Interviewer: What is the target?

Designer: Gar1, a protein of the H/ACA RNA-protein complex, from Nitrososphaerota. The sequence may cover just one domain.

Interviewer: The target sequence is: MPKVTRRRYLLGTVYRSDEGKILVKASSIPNLGDKVLDNKLREIGYVSNVLGPASSPFVVVKLIKEIELPEGTELYGRR

The starting binder, a nanobody numbered sequentially along its chain, is: QVQLVESGGGVVQAGGSLRLSCAASGSGFIILFMAWYRQAPGNVRRLVAAIRTIDGRTNYEDSVRGRFTISRDNAENTVSLQMNSLKPEDTAIYYCNVQYYDVESMGLGNSWGQGTQVTVSS

Predicted structure:
Amino acid sequence: MPKVTRRRYLLGTVYRSDEGKILVKASSIPNLGDKVLDNKLREIGYVSNVLGPASSPFVVVKLIKEIELPEGTELYGRR
Amino acid sequence: QVQLVESGGGVVQAGGSLRLSCAASGSGFIILFMAWYRQAPGNVRRLVAAIRTIDGRTNYEDSVRGRFTISRDNAENTVSLQMNSLKPEDTAIYYCNVQYYDVESMGLGNSWGQGTQVTVSS
């Protein structure tokens, strides 16, 4: 695992996935438009919404390709 | 579905204060914004104040800035509007509004309260 300073961070885990969108239970609060990566650092989408509250944040990811991700899958953000 | 119940309206003399409250109930939603709108007789419903749930950022109509304060409390599903230095021009029906994300449909939704009357007598 490279220790790369490309501003990758743990976004959170998949909470619900449905055609073209993923709802993520977030570990970090991203910026809108941040790129979203799978565990192999492949870009799968971008942040379209950040939902509150800060104590229990959720993030909506719009996908750029057809994929299925099980609940609990870790996703990463890149600023 | 989000269900909203407003309270706290009434009749008050100019210069007085009222505190409105709105409680959101239901399941399967994530709230984005909570807001108060008002509708004076013969006018359209207009935004008074809003609060963004993620970080608490607020927005106010210019005519109420410095007099009204929107806040969230108690498990973050209740929003209040503290209204100070009330004027006759503030007379209106006040509506609570919630913008939310519906977890099941993975889509945005909007819900309104039934409204509470505020009357400011001169």

Where does it sit?

Designer: On Gar1 strands carrying Y15, R16, K21, L23, L51, F58 and V60, and on the loop from G52 to A54. Every structure here is computed, as is every judgment of whether an edit strengthens, weakens or preserves binding.

Interviewer: How does predicted binding shift, if at all, with M106→K in the binder's CDR3?

Designer: It shifts downward. M106 lies against Gar1's R16, D18, K21, I22 and L23, with a backbone hydrogen bond to K21. The lysine mutant cannot be placed reliably. Lysine has similar reach, but probably suffers from bringing a positive charge near R16 and K21.

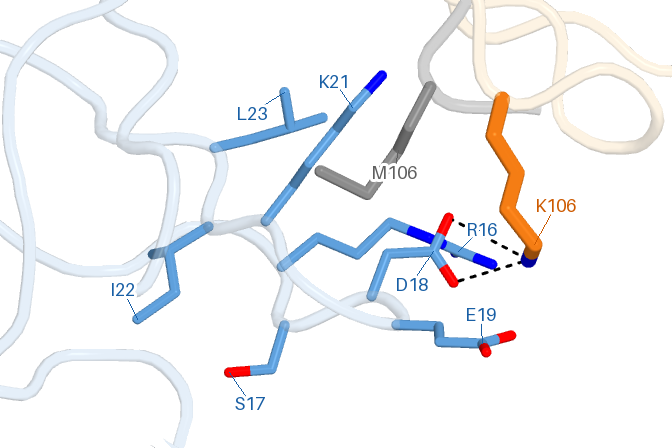
M106→K near Gar1's R16, D18, K21 and L23, with the old side chain gray, the new one orange and target residues blue. Each close-up shows one of several predicted models, with close polar atoms joined by dashes; the discussion ignores those that don't recur across predictions.

Interviewer: Do I31→L in CDR1 and V103→H in CDR3 leave predicted affinity intact?

Designer: No, it drops sharply. I31 only grazes Gar1's G52, while V103 rests against Y15 and L23 and hydrogen-bonds through the backbone to R16. The mutant has no trustworthy pose. A larger, polar histidine may fit poorly there, but the edits cannot be separated.

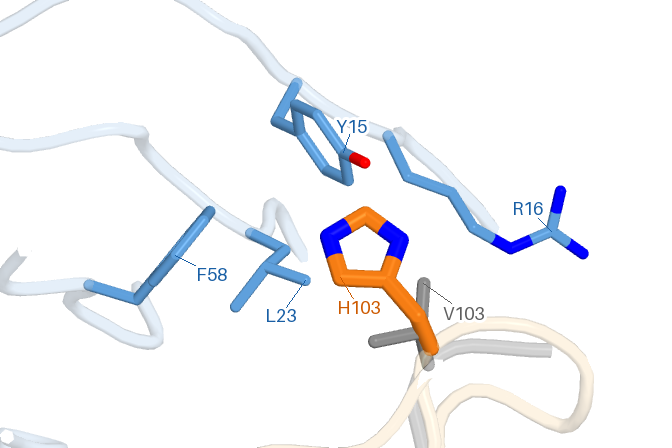
V103→H overlaid on the earlier pose, near Gar1's Y15, R16 and L23.

Interviewer: Does M106→S bring stronger predicted binding than the best design so far?

Designer: No, it weakens greatly, and the placement becomes uncertain. Serine is presumably too short and polar to cover the surface that methionine spans between Gar1's R16 and L23.

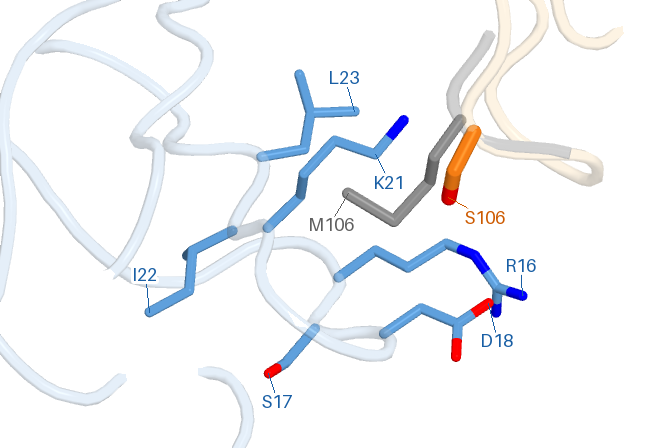
M106→S overlaid on the earlier pose, near Gar1's R16, K21 and L23.

Interviewer: Tell me whether T53→K in CDR2, with V103→F, leaves predicted binding better or worse.

Designer: Much worse, with no dependable pose. T53 brushes Gar1's G52, P53 and A54, which offer lysine no opposite charge. Phenylalanine stays hydrophobic but may crowd Y15 and L23, where valine fits. Either edit could be responsible.

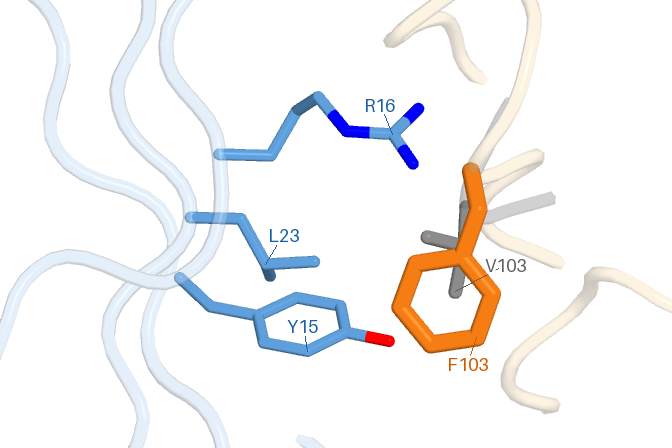
V103→F beside Gar1's Y15, R16 and L23.

Interviewer: How does modelled binding shift with I31→Y and I54→L?

Designer: Upward, so this mutant becomes the best design so far. Y31 only skims Gar1's G52, as isoleucine does. In CDR2, I54 lies against V50, G52 and P53, whereas L54 meets V50 and A54 and gains a backbone-to-backbone hydrogen bond with A54. Leucine branches farther from the main chain, which may let the backbones pair, though neither edit can take sole credit.

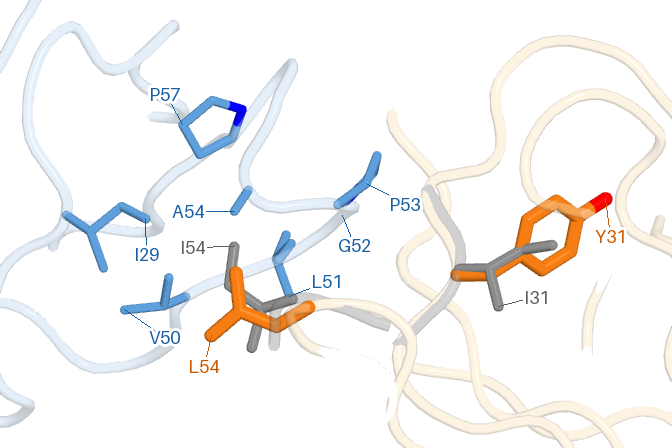
I54→L and I31→Y around Gar1's V50, G52, P53 and A54.

Interviewer: Is expected affinity intact after I30→L and L54→F?

Designer: No, it drops. In CDR1, leucine keeps the contacts I30 makes with Gar1's L23, L51 and F58. F54 reaches I29 and V50 but loses both the packing and the hydrogen bond with A54. The ring may push the backbones apart, although the shape change at 30 could also matter.

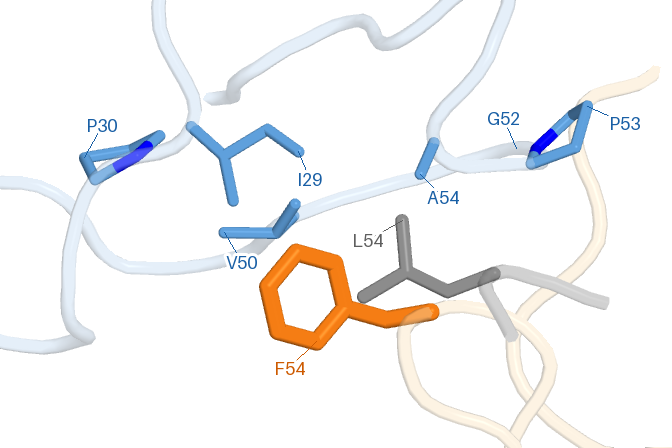
L54→F near Gar1's I29, V50 and A54.

Interviewer: Does M106→E strengthen predicted binding?

Designer: No, it weakens severely. M106 runs along Gar1 from R16 through D18 and from K21 through L23, while the glutamate mutant finds no convincing position. R16 and K21 might seem to invite an acid, but D18 is close too, and burying a charge is costly. Since lysine also fares poorly, I infer a preference for an uncharged chain.

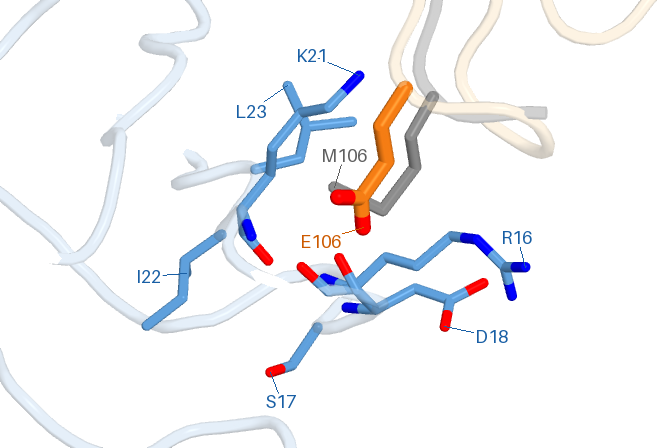
M106→E overlaid on the earlier pose, near Gar1's R16, D18 and K21.

Interviewer: Is predicted binding better or worse with Y101→R in CDR3?

Designer: Far worse. Y101 covers a hydrophobic patch formed by Gar1's L23, L51 and V60. With arginine, the binder adopts another pose, in which R101 merely grazes A54. The patch probably needs a broad nonpolar face and cannot compensate a charge.

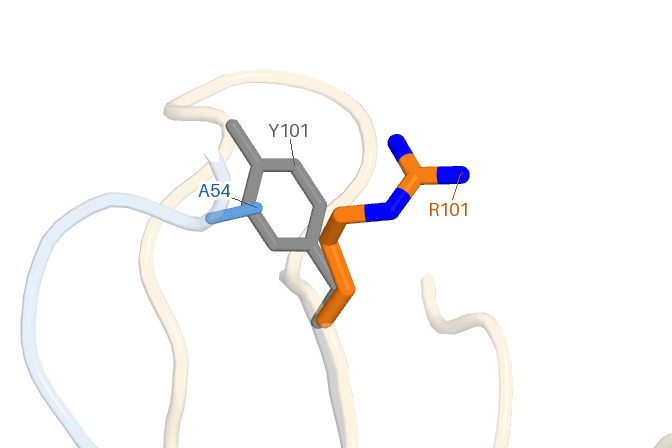
Y101→R with the two binders overlaid, near Gar1's A54.

Interviewer: Which way does computed binding shift with L54→R and L108→E?

Designer: Steeply downward. R54 keeps the backbone hydrogen bond with Gar1's A54 but loses leucine's packing against V50 and A54. Position 108, in CDR3, makes no lasting target contact with either residue. Lost hydrophobic contact is the visible explanation, but an indirect effect of E108 remains possible.

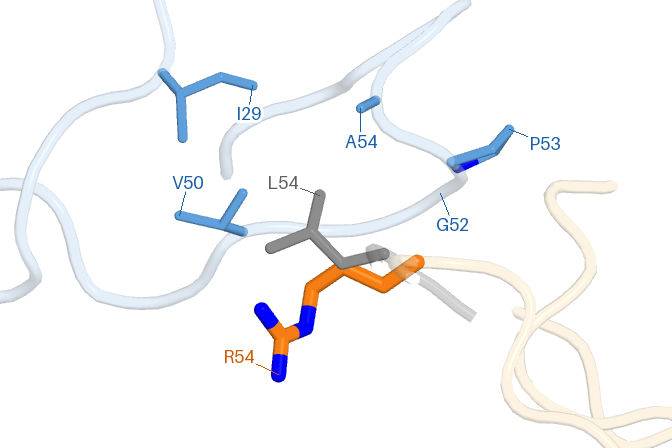
L54→R near Gar1's I29, V50 and A54.

Interviewer: Does T53→V leave predicted affinity intact?

Designer: It actually increases, and V53 joins Y31 and L54 in the best design so far. Threonine and valine both rest on Gar1's G52 and P53 here, so the contacts alone don't explain the gain. Valine keeps the shape while replacing a hydroxyl with a methyl, which plausibly suits the nonpolar proline ring.

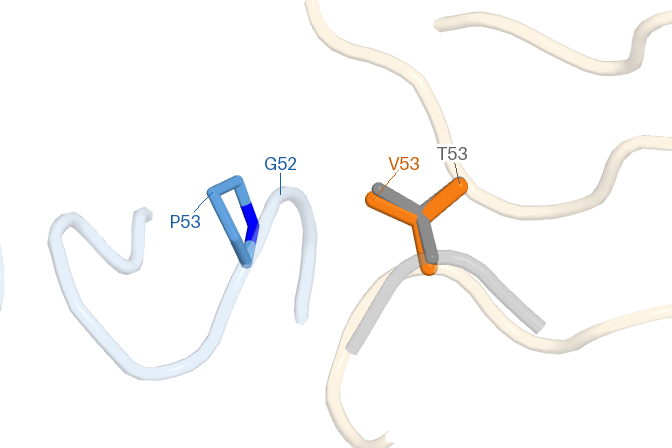
T53→V beside Gar1's G52 and P53.

Interviewer: Does M106→L give stronger modelled binding?

Designer: No, it weakens. Leucine keeps the backbone hydrogen bond to Gar1's K21 and the contacts with R16, D18, K21 and L23, but loses I22. Hydrophobicity seems to preserve the pose, while methionine's longer, unbranched chain probably fills the space more fully.

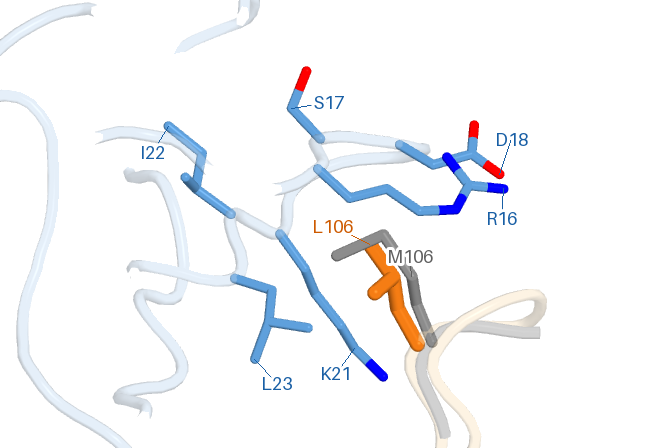
M106→L among Gar1's R16, D18, K21, I22 and L23.

Interviewer: Tell me whether V103→D is predicted to bind better or worse.

Designer: Much worse, and its pose is unreliable. Valine's hydrogen bond to Gar1's R16 comes through the backbone, while its side chain faces Y15 and L23. Aspartate likely puts a charge against that nonpolar surface, which the nearby arginine doesn't appear to offset.

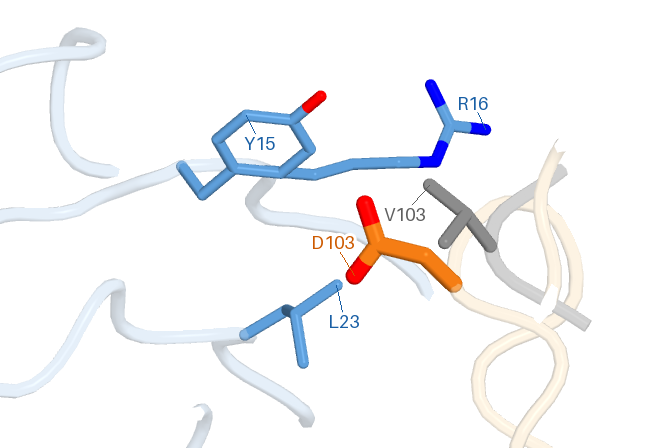
V103→D overlaid on the earlier pose, near Gar1's Y15, R16 and L23.

Interviewer: How does expected binding shift with V53→T and V103→I?

Designer: Far downward. T53 loosens against Gar1's G52 and P53. The binder's L54 gains contact with G52, but Y31 loses the backbone hydrogen bond it makes to G52 in the best design so far. I103 keeps valine's contacts with Y15, L23 and R16. Undoing the favorable edit at 53 probably explains part of the loss, and isoleucine's bulk may add to it.

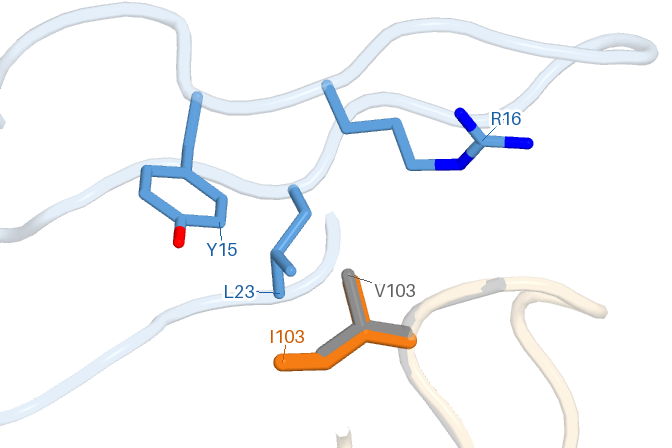
V103→I beside Gar1's Y15, R16 and L23.

Interviewer: Does predicted affinity hold with I30→T and L54→I?

Designer: No, it falls heavily. T30 keeps Gar1's L51 and F58 but loses L23. I54 keeps I29 and V50, trades packing against A54 for G52 and P53, and pairs its backbone with both G52 and A54. Elsewhere, the binder's E76 gains contact with P53, and its E104 forms a salt bridge with R16. Added contacts therefore guarantee nothing. I suspect the smaller, polar threonine, but it isn't tested alone.

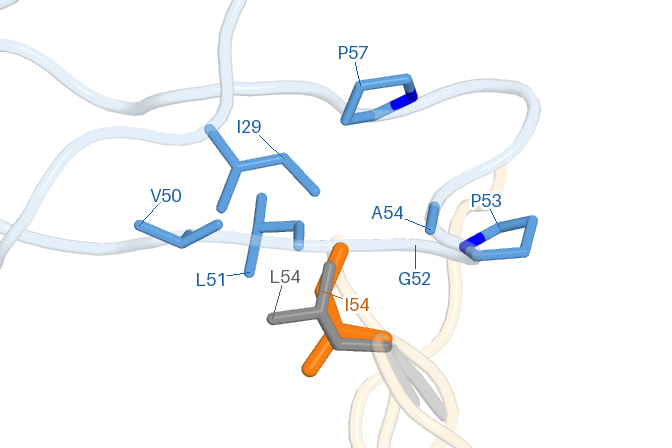
L54→I near Gar1's I29, V50, G52, P53 and A54.

Interviewer: Does Y101→W bring stronger predicted binding?

Designer: Yes, and W101 is carried into the best design so far. Tryptophan keeps tyrosine's contacts with Gar1's L23, L51 and V60 and also reaches K21. Its larger ring system probably covers more of the patch, and can lie against the hydrocarbon part of that lysine.

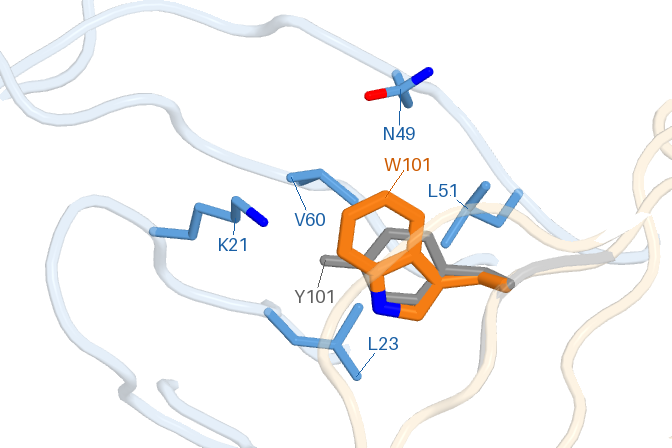
Y101→W among Gar1's K21, L23, L51 and V60.

Interviewer: Are L54→N and V103→I together better or worse for computed binding?

Designer: Worse. L54 now nestles against Gar1's I29, V50 and A54, with backbone hydrogen bonds to G52 and A54. Asparagine hydrogen-bonds to the backbone of G52 and keeps the A54 bond, but gives up the packing. I103 keeps R16 and L23 and adds Y15. Polar bonding may not replace leucine's hydrophobic contact, though I103 could share the blame.

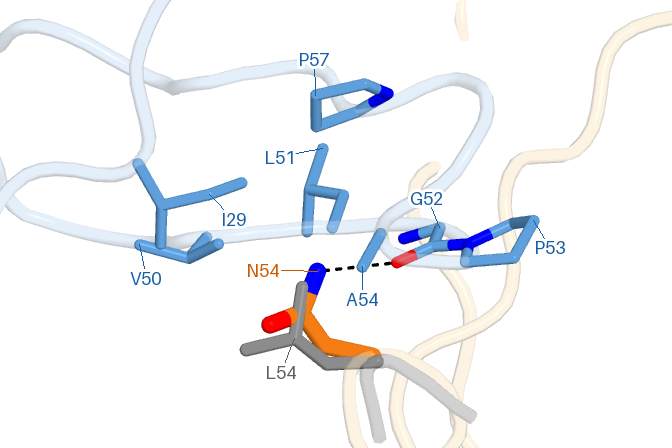
L54→N near Gar1's I29, V50, G52 and A54.

Interviewer: Does predicted binding shift with L32→I and V53→A?

Designer: It shifts downward. In CDR1, position 32 touches Gar1's L51 with either side chain. A53 hardly reaches G52 and P53, where valine sits snugly. Alanine is probably too small, although the edits aren't separated.

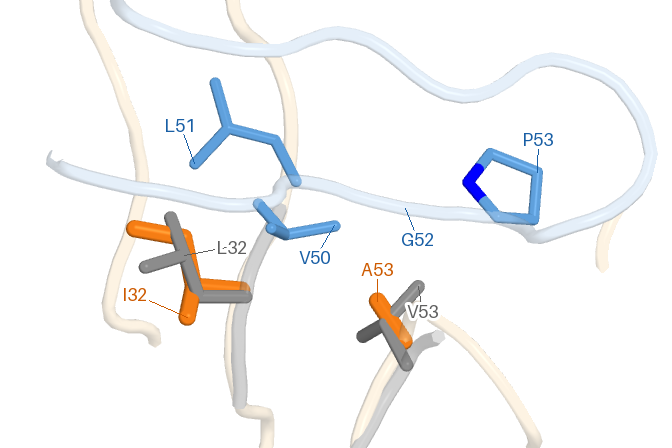
V53→A and L32→I near Gar1's L51, G52 and P53.

Interviewer: Does V53→M leave modelled affinity intact?

Designer: No, it drops. Though larger than valine, methionine makes only glancing contact with Gar1's G52 and P53. The spot seems to favor nonpolar bulk close to the backbone, which valine's branch supplies and a long, flexible chain does not.

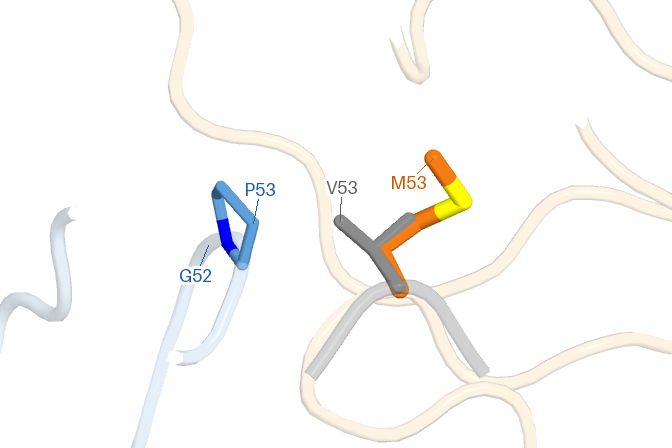
V53→M beside Gar1's G52 and P53.

Interviewer: Does L32→R bring stronger predicted binding than the best design so far?

Designer: No, the two come out about equal, and L32 stays. Arginine keeps the contact with Gar1's L51 and adds a hydrogen bond to N49. Its hydrocarbon stem may stand in for leucine, while the new bond may only repay the water that its charged tip sheds.

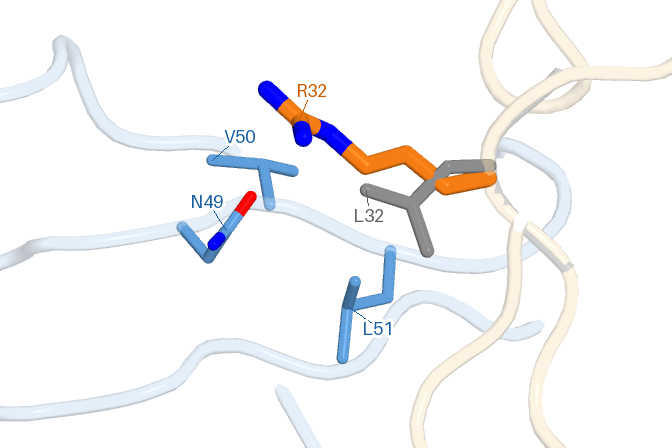
L32→R near Gar1's N49 and L51.

Interviewer: Which design is best overall?

Designer: The one carrying I31→Y, T53→V, I54→L and Y101→W. It is predicted to bind far better than the starting nanobody, with a confidently modelled interface.

Its sequence is: QVQLVESGGGVVQAGGSLRLSCAASGSGFIYLFMAWYRQAPGNVRRLVAAIRVLDGRTNYEDSVRGRFTISRDNAENTVSLQMNSLKPEDTAIYYCNVQYWDVESMGLGNSWGQGTQVTVSS

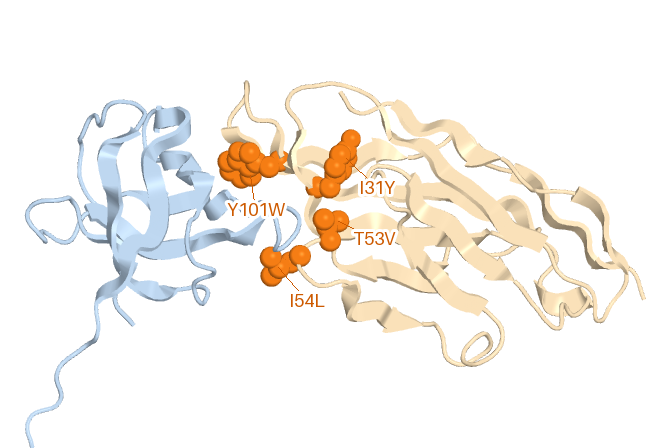
The final complex, with Gar1 pale blue, the binder pale orange and side chains that differ from the start as orange spheres.

Interviewer: What does this target want from a binder?

Designer: The predictions favor closely fitted hydrophobic side chains, supported by backbone hydrogen bonds. In CDR3, they favor a large aromatic at 101, with tryptophan covering Gar1's K21, L23, L51 and V60. They also favor a compact valine at 103 against L23, and a long, uncharged methionine at 106 between R16 and L23. The binder's 103, 104 and 106 add backbone hydrogen bonds to R16 and K21.

In CDR2, they favor valine at 53 against Gar1's G52 and P53. Leucine at 54 meets I29, V50 and A54 and pairs its backbone with the target's loop. In CDR1, I30 covers L23, L51 and F58, and Y31 bonds to the backbone of G52, though the evidence for 30, 31 and 54 comes from paired edits. Position 32 accepts leucine or arginine beside L51.

The predictions argue against charges at 101, 103 and 106, even with charged target residues nearby, and against shortening 106. At 53 they disfavor polar or long side chains. Less certainly, they disfavor alanine at 53, extra bulk at 103, and polar replacements at 30 or 54.